Student: The target is a ubiquitin-like domain-containing protein from Rhabditina, and the binder is a nanobody.
Target sequence: MDLNVIVYNKTRKLAGHSFKVAAPQAVTVAELKKLIEKTAGVPHALQCICYGSEQLEDSIRLEEIGVRSGYTIYSTPTLVEIPNLPNL
Starting binder sequence: EVQLVESGGGLVQAGGSLGLSCSASGLTFSSYITGWYRQAPGKQREFVARILKSGRITYADTVKGRFTISRDNAKNTVYLQMNSLKPEDTAVYYCSSWLSPNDRYWGQGTLVTVSS

Backbone model:
């Protein structure tokens, strides 16, 4: 699947790096982090992968949560907490 | 109209156990991703456990080995069994279900207090 990846810095600006990643259909979050490291140079251990407002665990396959080719995924620093969800 | 209702909260001593339930009307849990989240006073809400449509389960590191999420599709109910409770587990516990980030429902929450 082909994904649009947006990498945020600590300030959570959308002006982070944006690029496309070609990944296996059964790609896990852990594998995606390594692909992002290879392409964008962000260490995989420092990444949190977010889909919408949900931070995803390393063992999750992206297809299991309904991610498809052409979708946008966010990579944020590992110190970023889950967004406050009472407003959602 | 969709409603999620949590139940089973209460006061329990440290080391004790408590079972939470989330019942739904207006949606079928087998068609949704469902999770438990908690919010302690003065803190941001945090993820606890998630069960996918497929039945695949994930936990926050802070609860692994102590908490168990499960789903009974026949009763349309999601459970959180909490064992070896600690004072740090004191929070309002919420269930939440979603198909996509923009199609998310929340319950009103149930209070769990763990005394030392």
């Amino acid at each position: 699947m082909d994904l649009n990846v947006i990498v945020y810095n600590k300030t959570r600006k959308l002006a982070g790096h944006s690029f496309k990643v070609a990944a296996p259909q059964a790609v896990t979050v852990a594998e995606l982090k390594k692909l992002i490291e290879k392409t964008a140079g962000v260490p995989h251990a420092l990444q949190c992968i977010c889909y919408g407002s949900e931070q995803l665990e390393d063992s999750i396959r992206l297809e299991e949560i309904g991610v498809r080719s052409g979708y946008t995924i966010y990579s944020t620093p590992t110190l970023v907490e889950i967004p406050n969800l009472p407003n959602l | 109209e969709v409603q999620l209702v949590e139940s089973g909260g209460g006061l329990v001593q440290a080391g004790g156990s408590l079972g939470l339930s989330c019942s739904a009307s207006g949606l079928t849990f087998s068609s949704y991703i469902t999770g438990w989240y908690r919010q302690a006073p003065g803190k941001q809400r945090e993820f606890v456990a998630r069960i996918l449509k497929s039945g695949r389960i994930t936990y926050a590191d802070t609860v692994k080995g102590r908490f168990t999420i499960s789903r009974d599709n026949a009763k349309n109910t999601v459970y959180l069994q909490m064992n070896s409770l600690k004072p740090e587990d004191t929070a309002v516990y919420y269930c939440s279900s979603w198909l996509s980030p923009n199609d998310r429902y929340w319950g009103q929450g149930t209070l769990v207090t763990v005394s030392s």
Every structure and every outcome we discuss is computed; none of it has been measured in a laboratory. Round one makes two replacements, Leu52Pro in the second CDR loop and Arg104Phe in the third. In the starting design, Leu52 rests against the target's Glu64, and Arg104 forms a salt bridge with the target's Glu54. Tag the Leu52Pro and Arg104Phe variant with the predicted result: better, worse or tie.

Tutor: Worse, by prediction, so the starting design remains the best design so far. The model settles on no reliable placement for either new side chain. Phe104 has no charge to offer Glu54, which may matter, but the pair can't be separated here.

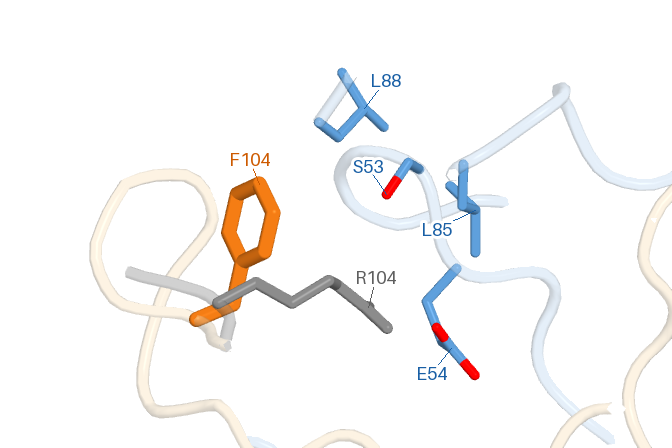
Arg104Phe in the binder, with the old side chain gray, the new one orange and the target's Ser53, Glu54, Leu85 and Leu88 blue, drawn on the earlier design's pose. Only one of the repeated predictions is pictured each time, with dashes for its possible hydrogen bonds; the discussion ignores those that don't recur across predictions.

Student: The next round makes one replacement, Arg104Tyr, at the same salt bridge with the target's Glu54. Is it predicted to be bad news for the binding of the binder?

Tutor: Yes, it's predicted to be bad news, and the starting design stays in front. The new contacts can't be read with confidence. This time the replacement stands alone, so the loss belongs to position 104. Tyrosine is large and aromatic but neutral, so the likely cost is the positive charge facing Glu54.

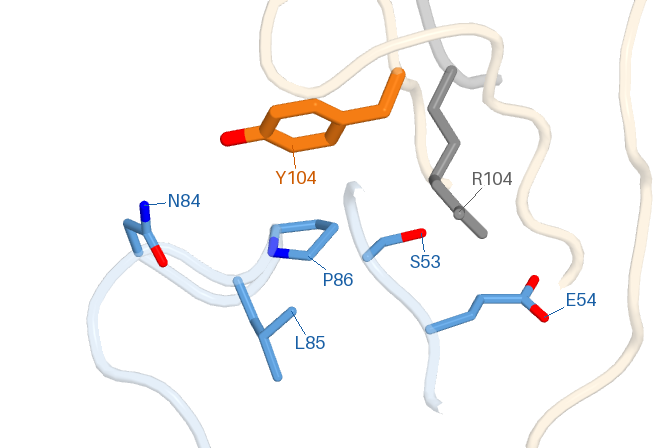
Arg104Tyr in the binder, beside the target's Ser53, Glu54, Asn84, Leu85 and Pro86.

Student: Now Ile33Val, in the first CDR loop, comes together with Arg104Asn. Ile33 sits against the target's Ile65, and Arg104 still pairs with Glu54. What is predicted to happen to affinity for the target when both are introduced?

Tutor: Predicted affinity falls, and nothing is carried forward. Neither new residue gets a dependable position in the model. Asparagine is polar but uncharged, so it too would give up the salt bridge. What Ile33Val does by itself is left open.

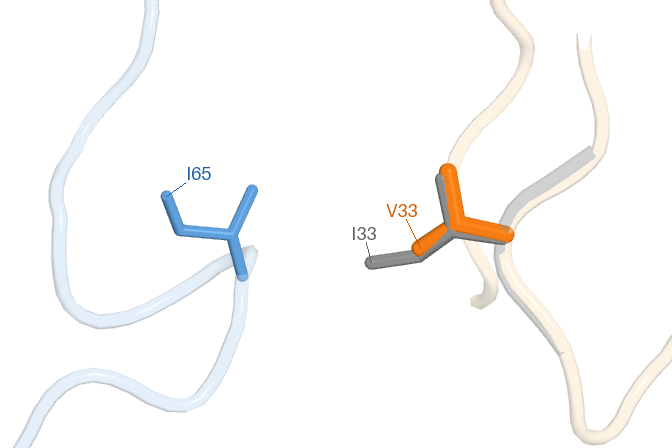
Ile33Val in the binder, near the target's Ile65, drawn on the earlier design's pose.

Student: Tyr59His is next, at the end of the second CDR loop. Tyr59 has no steady contact with the target. How does this replacement look for binding?

Tutor: Promising: predicted binding improves, and Tyr59His joins the best design so far. His59 doesn't touch the target steadily either. Elsewhere, the binder's Trp98 now meets the target's Ile65 and Asn102 hydrogen-bonds to the backbone of Ser53, while Arg56 loses a hydrogen bond to Ser59. These contacts don't show how position 59 produces the gain.

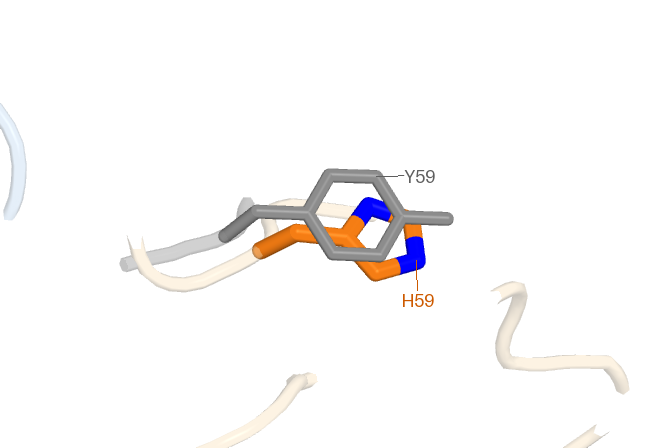
Tyr59His in the binder, with no target residue close enough to be drawn.

Student: This round pairs Lys53Leu, in the second CDR loop, with Ser100Tyr, in the third. Neither old residue holds the target steadily. Do the two replacements disrupt the binder's predicted association with the target?

Tutor: No, association is predicted to be strongly promoted, and both are carried forward. The binder shifts on the target. Leu53 lies against the target's Glu64 and Ile65 and forms a backbone-to-backbone hydrogen bond with Glu64. Tyr100 covers Tyr51 and Gly52, and its side chain hydrogen-bonds to Ser53. Two idle positions now do work, probably by adding greasy and aromatic surface, though their shares can't be told apart.

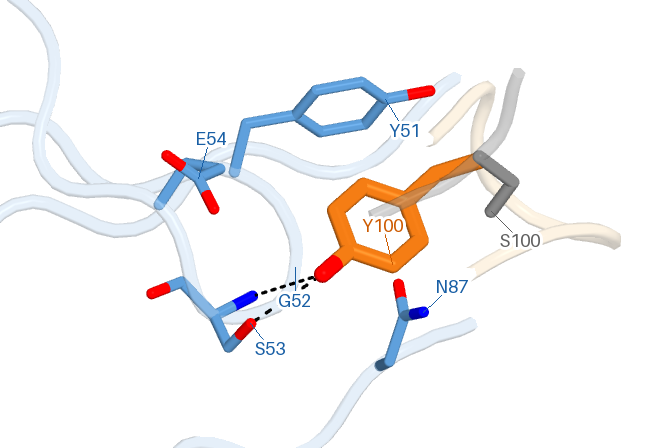
Ser100Tyr in the binder, beside the target's Tyr51, Gly52, Ser53, Glu54 and Asn87.

Student: Next come Ile33Ala and Tyr100Pro. Ile33 touches the target's Ile65, and Tyr100 has the contacts you just described. What is predicted to happen to binding of the target when the binder carries both?

Tutor: Binding probably deteriorates, and by a large margin in the prediction, so both are dropped. No trustworthy contacts can be given for the new residues. Alanine is smaller than isoleucine, and proline lacks tyrosine's ring and hydroxyl, so either change could contribute.

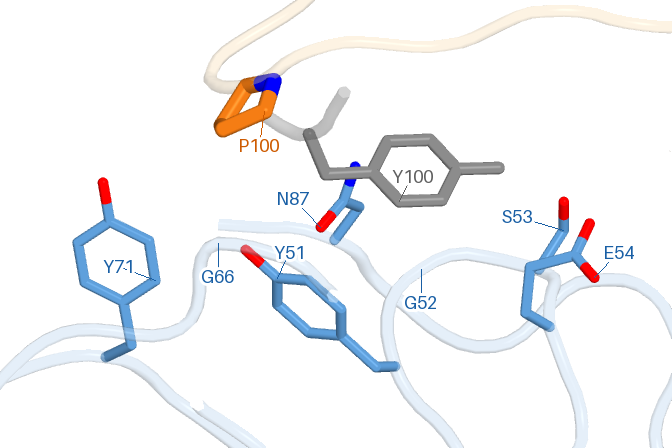
Tyr100Pro in the binder, near the target's Tyr51, Gly52, Ser53, Glu54, Gly66, Tyr71 and Asn87, drawn on the earlier design's pose.

Student: Back to position 104, with Arg104Glu alone. Arg104 now hydrogen-bonds to the target's Ser53 as well as holding its salt bridge with Glu54. Tag the Arg104Glu variant with its predicted result: better, worse or tie.

Tutor: Worse, and far worse, in the prediction; Arg104 is kept. The binder shifts, and Glu104 only grazes Tyr51 and Gly52. Tyr100 gains contact with the target's Ile65, but that doesn't rescue the score. The plain inference is charge: a negative side chain replaces a positive one opposite the acidic Glu54.

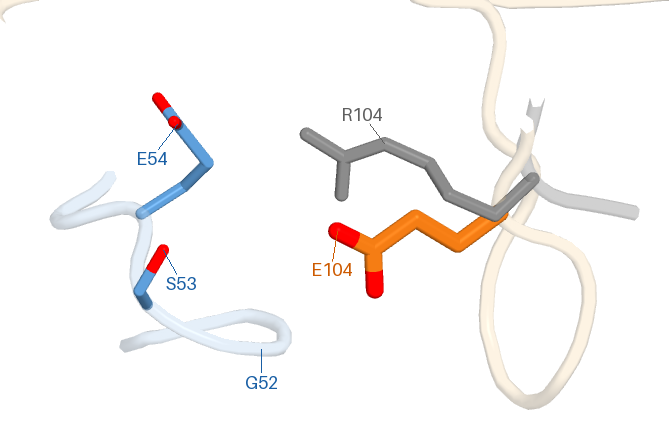
Arg104Glu in the binder, beside the target's Gly52, Ser53 and Glu54.

Student: Ile33Val returns, this time with Asp103Glu in the third CDR loop. Ile33 touches the target's Ile65, and Asp103 has no steady contact. Is the pair predicted to be bad news for the binding of the binder?

Tutor: No, it's predicted to be good news, and both replacements are carried forward. Val33 keeps the contact with Ile65, and the backbone of Glu103 hydrogen-bonds to the target's Tyr51. Tyr100 now reaches Ile65 and Val67, although its own backbone bond to Tyr51 is lost, as are Phe47's contact with Glu57 and Trp98's with Glu54. The extra greasy contact around Tyr100 may help, but neither replacement can claim the gain.

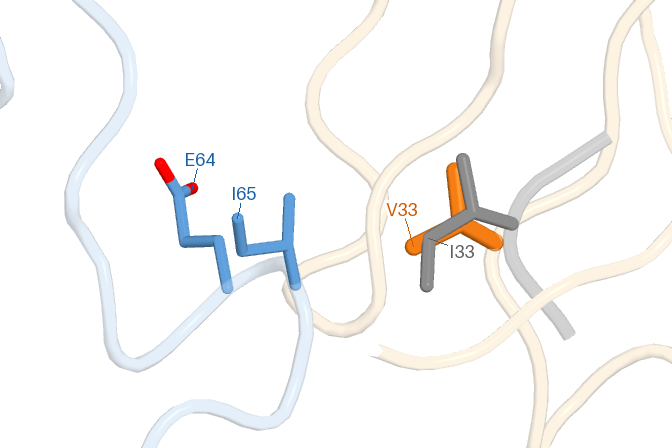
Ile33Val in the binder, beside the target's Glu64 and Ile65.

Student: Now Arg50Ser, in the second CDR loop, with Leu99Tyr, in the third. Arg50 forms salt bridges with the target's Glu54 and Glu57, and the backbone of Leu99 hydrogen-bonds to Tyr51. What is predicted to happen to affinity for the target?

Tutor: Predicted affinity falls steeply, so neither is kept. The new side chains have no dependable placement. Serine is short and neutral and can't replace arginine's charge between two glutamates, a likely part of the loss. The effect of Leu99Tyr isn't isolated.

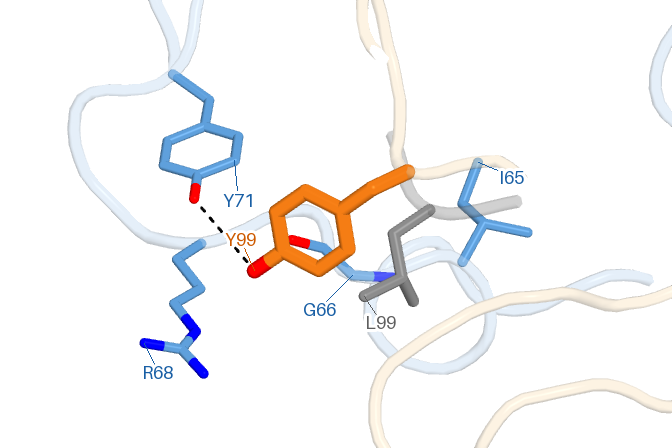
Leu99Tyr in the binder, near the target's Ile65, Gly66, Arg68 and Tyr71.

Student: Arg56Ile and Pro101Ile come next. Arg56, in the second CDR loop, forms a salt bridge with the target's Glu64 and hydrogen-bonds to the backbone of Ser59, though it also sits near the like-charged Arg61. Pro101, in the third loop, rests on Tyr71. How do the two look for binding?

Tutor: Poor; predicted binding deteriorates badly, and the best design so far is unchanged. The model gives no firm position for either isoleucine. Isoleucine can't form a salt bridge with Glu64, which probably hurts, but Pro101Ile may share the blame.

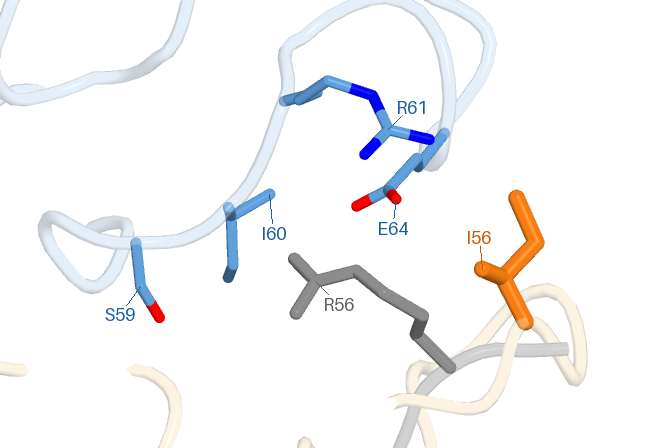
Arg56Ile in the binder, beside the target's Ser59, Ile60, Arg61 and Glu64.

Student: A single replacement follows, Asn102Asp in the third CDR loop. Asn102 has only slight contact with the target's Tyr51 and Leu88. Does Asn102Asp disrupt the binder's predicted association with the target?

Tutor: Yes, association is predicted to be disrupted, and Asn102 stays. Asp102 has no steady contact, and the neighboring Arg104 loses its contacts with Tyr51 and Leu88, while Trp98 gains one with Glu54. An added negative charge probably suits this acidic part of the target poorly.

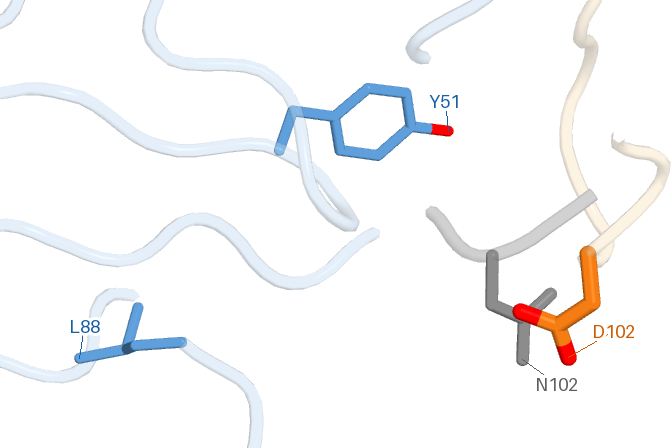
Asn102Asp in the binder, near the target's Tyr51 and Leu88.

Student: Now Leu52His with Tyr100Ile. Leu52 sits against the target's Ile60 and Glu64. Tyr100 lies among Tyr51, Ile65, Val67, Tyr71, Thr72 and Ile73, its side chain hydrogen-bonding to the backbone of Thr72 and its backbone to that of Ile65. What is predicted to happen to binding when the binder carries both?

Tutor: Binding probably deteriorates, with a large predicted loss, and both old residues are retained. The new contacts are too uncertain to describe. Isoleucine is greasy but has neither an aromatic ring nor a hydroxyl, which may be why it is a poor stand-in for Tyr100. Leu52His could also be costly.

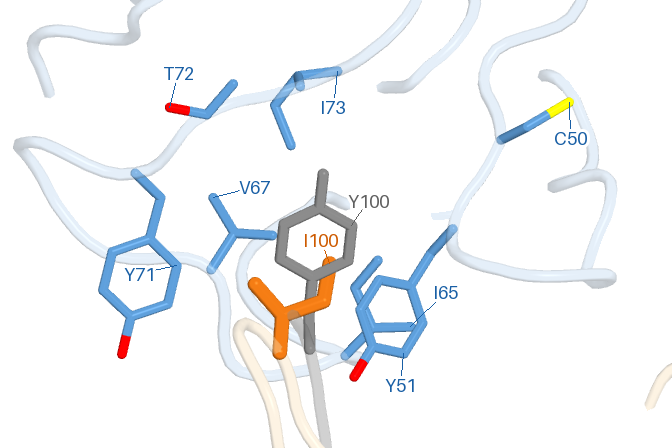
Tyr100Ile in the binder, beside the target's Cys50, Tyr51, Ile65, Val67, Tyr71, Thr72 and Ile73.

Student: Trp98Tyr is tried alone in the third CDR loop. Trp98 rests on the target's Tyr51 and Ile65. Tag this variant with its predicted result: better, worse or tie.

Tutor: Worse, in the prediction, so Trp98 stays. Tyr98 still touches both Tyr51 and Ile65, so the list of contacts doesn't explain the drop. Tyrosine's smaller aromatic surface is a possible reason.

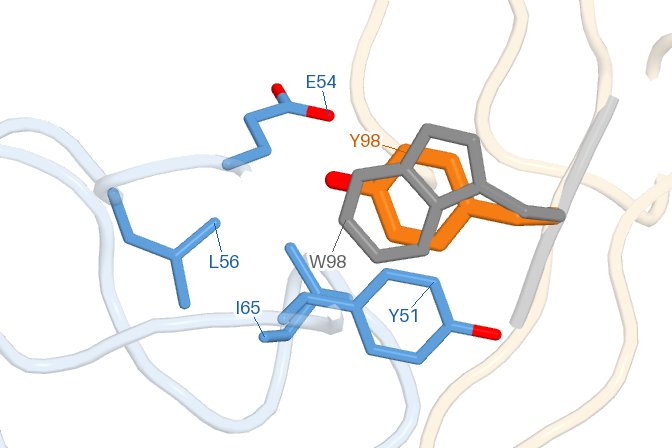
Trp98Tyr in the binder, near the target's Tyr51, Glu54, Leu56 and Ile65.

Student: Thr58Gly is also alone, in the second CDR loop. Thr58 hydrogen-bonds to the target's Glu57 and touches Ile60. Is it predicted to be bad news for the binding of the binder?

Tutor: Yes, it's predicted to be bad news, and Thr58 is kept. Gly58 has no steady contact. With no side chain, glycine can't replace either of threonine's interactions, the simplest explanation. Tyr100 also loses touch with Tyr71, and Arg104 with Leu88.

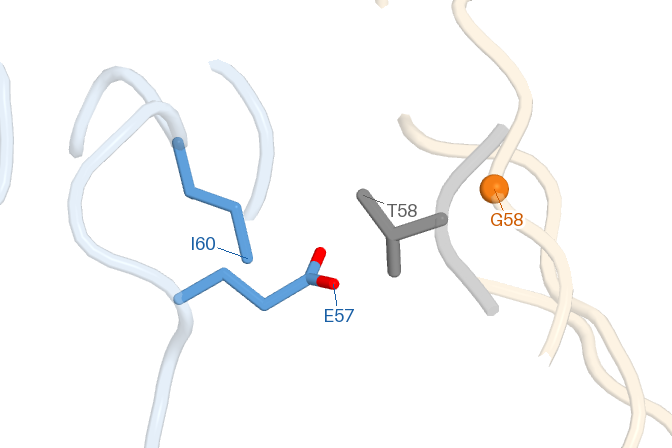
Thr58Gly in the binder, beside the target's Glu57 and Ile60.

Student: Position 104 again, with Arg104His by itself. Arg104 touches the target's Tyr51 and Leu88 and keeps its salt bridge with Glu54. What is predicted to happen to affinity for the target?

Tutor: Predicted affinity falls, and arginine is retained. His104 makes only slight contact with Tyr51, and the salt bridge is gone, although the backbone of Asn102 gains a hydrogen bond to Tyr51. Histidine is shorter than arginine and usually carries less positive charge, which fits the loss.

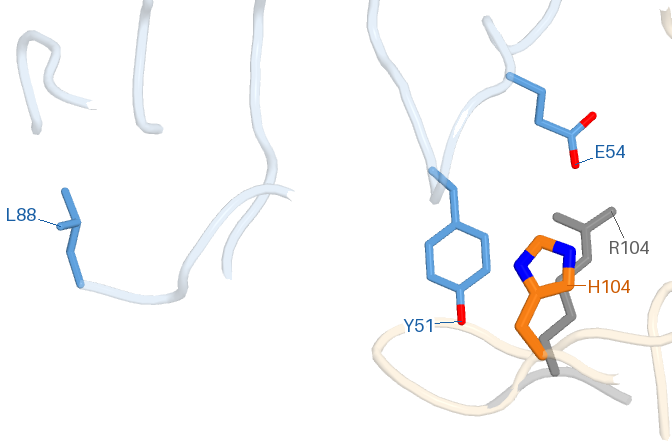
Arg104His in the binder, near the target's Tyr51, Glu54 and Leu88.

Student: Now Tyr100Glu comes with Arg104Lys. Tyr100 still has its wide set of contacts from Tyr51 to Ile73, and Arg104 its salt bridge with Glu54. How does the pair look for binding?

Tutor: Poor; predicted binding deteriorates, and neither is carried forward. Lys104 keeps the salt bridge with Glu54 and adds a hydrogen bond to Ser53. Glu100 keeps only a hydrogen bond to Tyr51, so the lost aromatic contact at position 100 is the likelier cause, though the two weren't tested separately.

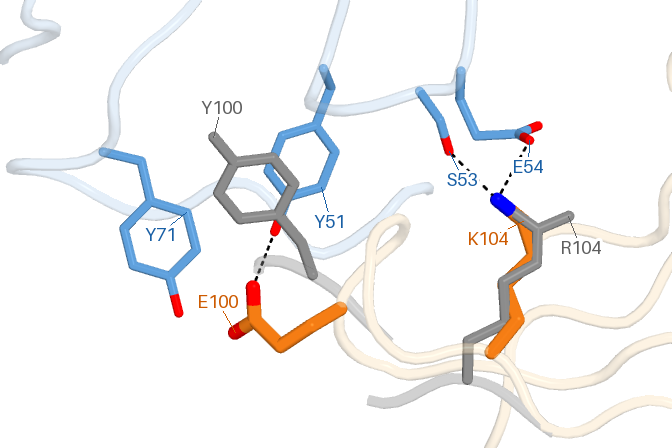
Tyr100Glu and Arg104Lys in the binder, with the target's Tyr51, Ser53, Glu54 and Tyr71, the old binder being laid onto the new pose.

Student: Next, Leu52Tyr with Pro101Arg. Leu52 touches the target's Ile60 and Glu64, and Pro101 rests on Tyr71. Do these replacements disrupt the binder's predicted association with the target?

Tutor: Yes, association is predicted to be severely disrupted, and both are dropped. Tyr52 hydrogen-bonds to Glu57 and touches Ile60 and Ile65, and Arg101 still meets Tyr71. But Leu53 loses its backbone bond with Glu64 and its contact with Ile65. The bulkier Tyr52 may crowd that neighbor, though Pro101Arg could contribute.

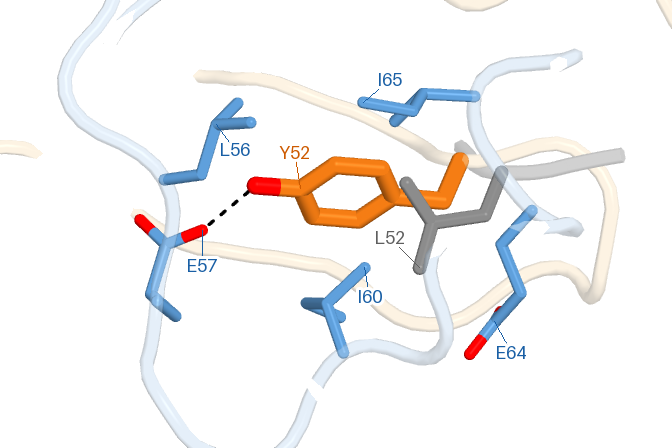
Leu52Tyr in the binder, beside the target's Leu56, Glu57, Ile60, Glu64 and Ile65.

Student: Which design ends up as the best overall?

Tutor: The one carrying Tyr59His, Lys53Leu, Ser100Tyr, Ile33Val and Asp103Glu, which is predicted to bind far better than the starting design.
Best binder sequence: EVQLVESGGGLVQAGGSLGLSCSASGLTFSSYVTGWYRQAPGKQREFVARILLSGRITHADTVKGRFTISRDNAKNTVYLQMNSLKPEDTAVYYCSSWLYPNERYWGQGTLVTVSS

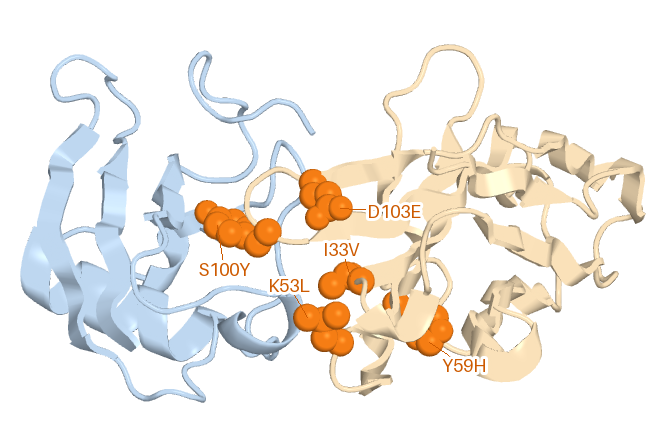
The whole complex, with the target pale blue, the binder pale orange and the side chains that differ from the starting design shown as orange spheres.

Student: So what does this target want from a binder?

Tutor: The predictions favor positive charge facing its acidic residues. Arg104 faces Glu54, and every replacement tried there scores worse, three of them alone: tyrosine, glutamate and histidine. Lysine keeps the salt bridge, but was tried only alongside Tyr100Glu. Arg50, facing Glu54 and Glu57, and Arg56, facing Glu64, appear to play similar roles, though each was changed only with a partner.

Between those charges, the predictions favor greasy and aromatic side chains. Tyr100 appears central, lying among Tyr51, Ile65, Val67, Tyr71, Thr72 and Ile73; proline, isoleucine and glutamate all accompany losses there, never alone. Trp98 is favored over tyrosine. Leu52 and Leu53 suit the area around Ile60, Glu64 and Ile65, and a small greasy residue at 33 can rest on Ile65. Thr58 earns its place through Glu57 and Ile60.

What to avoid is new negative charge near Glu54, as with Arg104Glu and Asn102Asp, and the loss of a side chain that is already in contact, as with Thr58Gly. Asp103Glu isn't an exception, since it swaps one acid for another. Position 59 is a reminder that a predicted gain can come without a contact to explain it.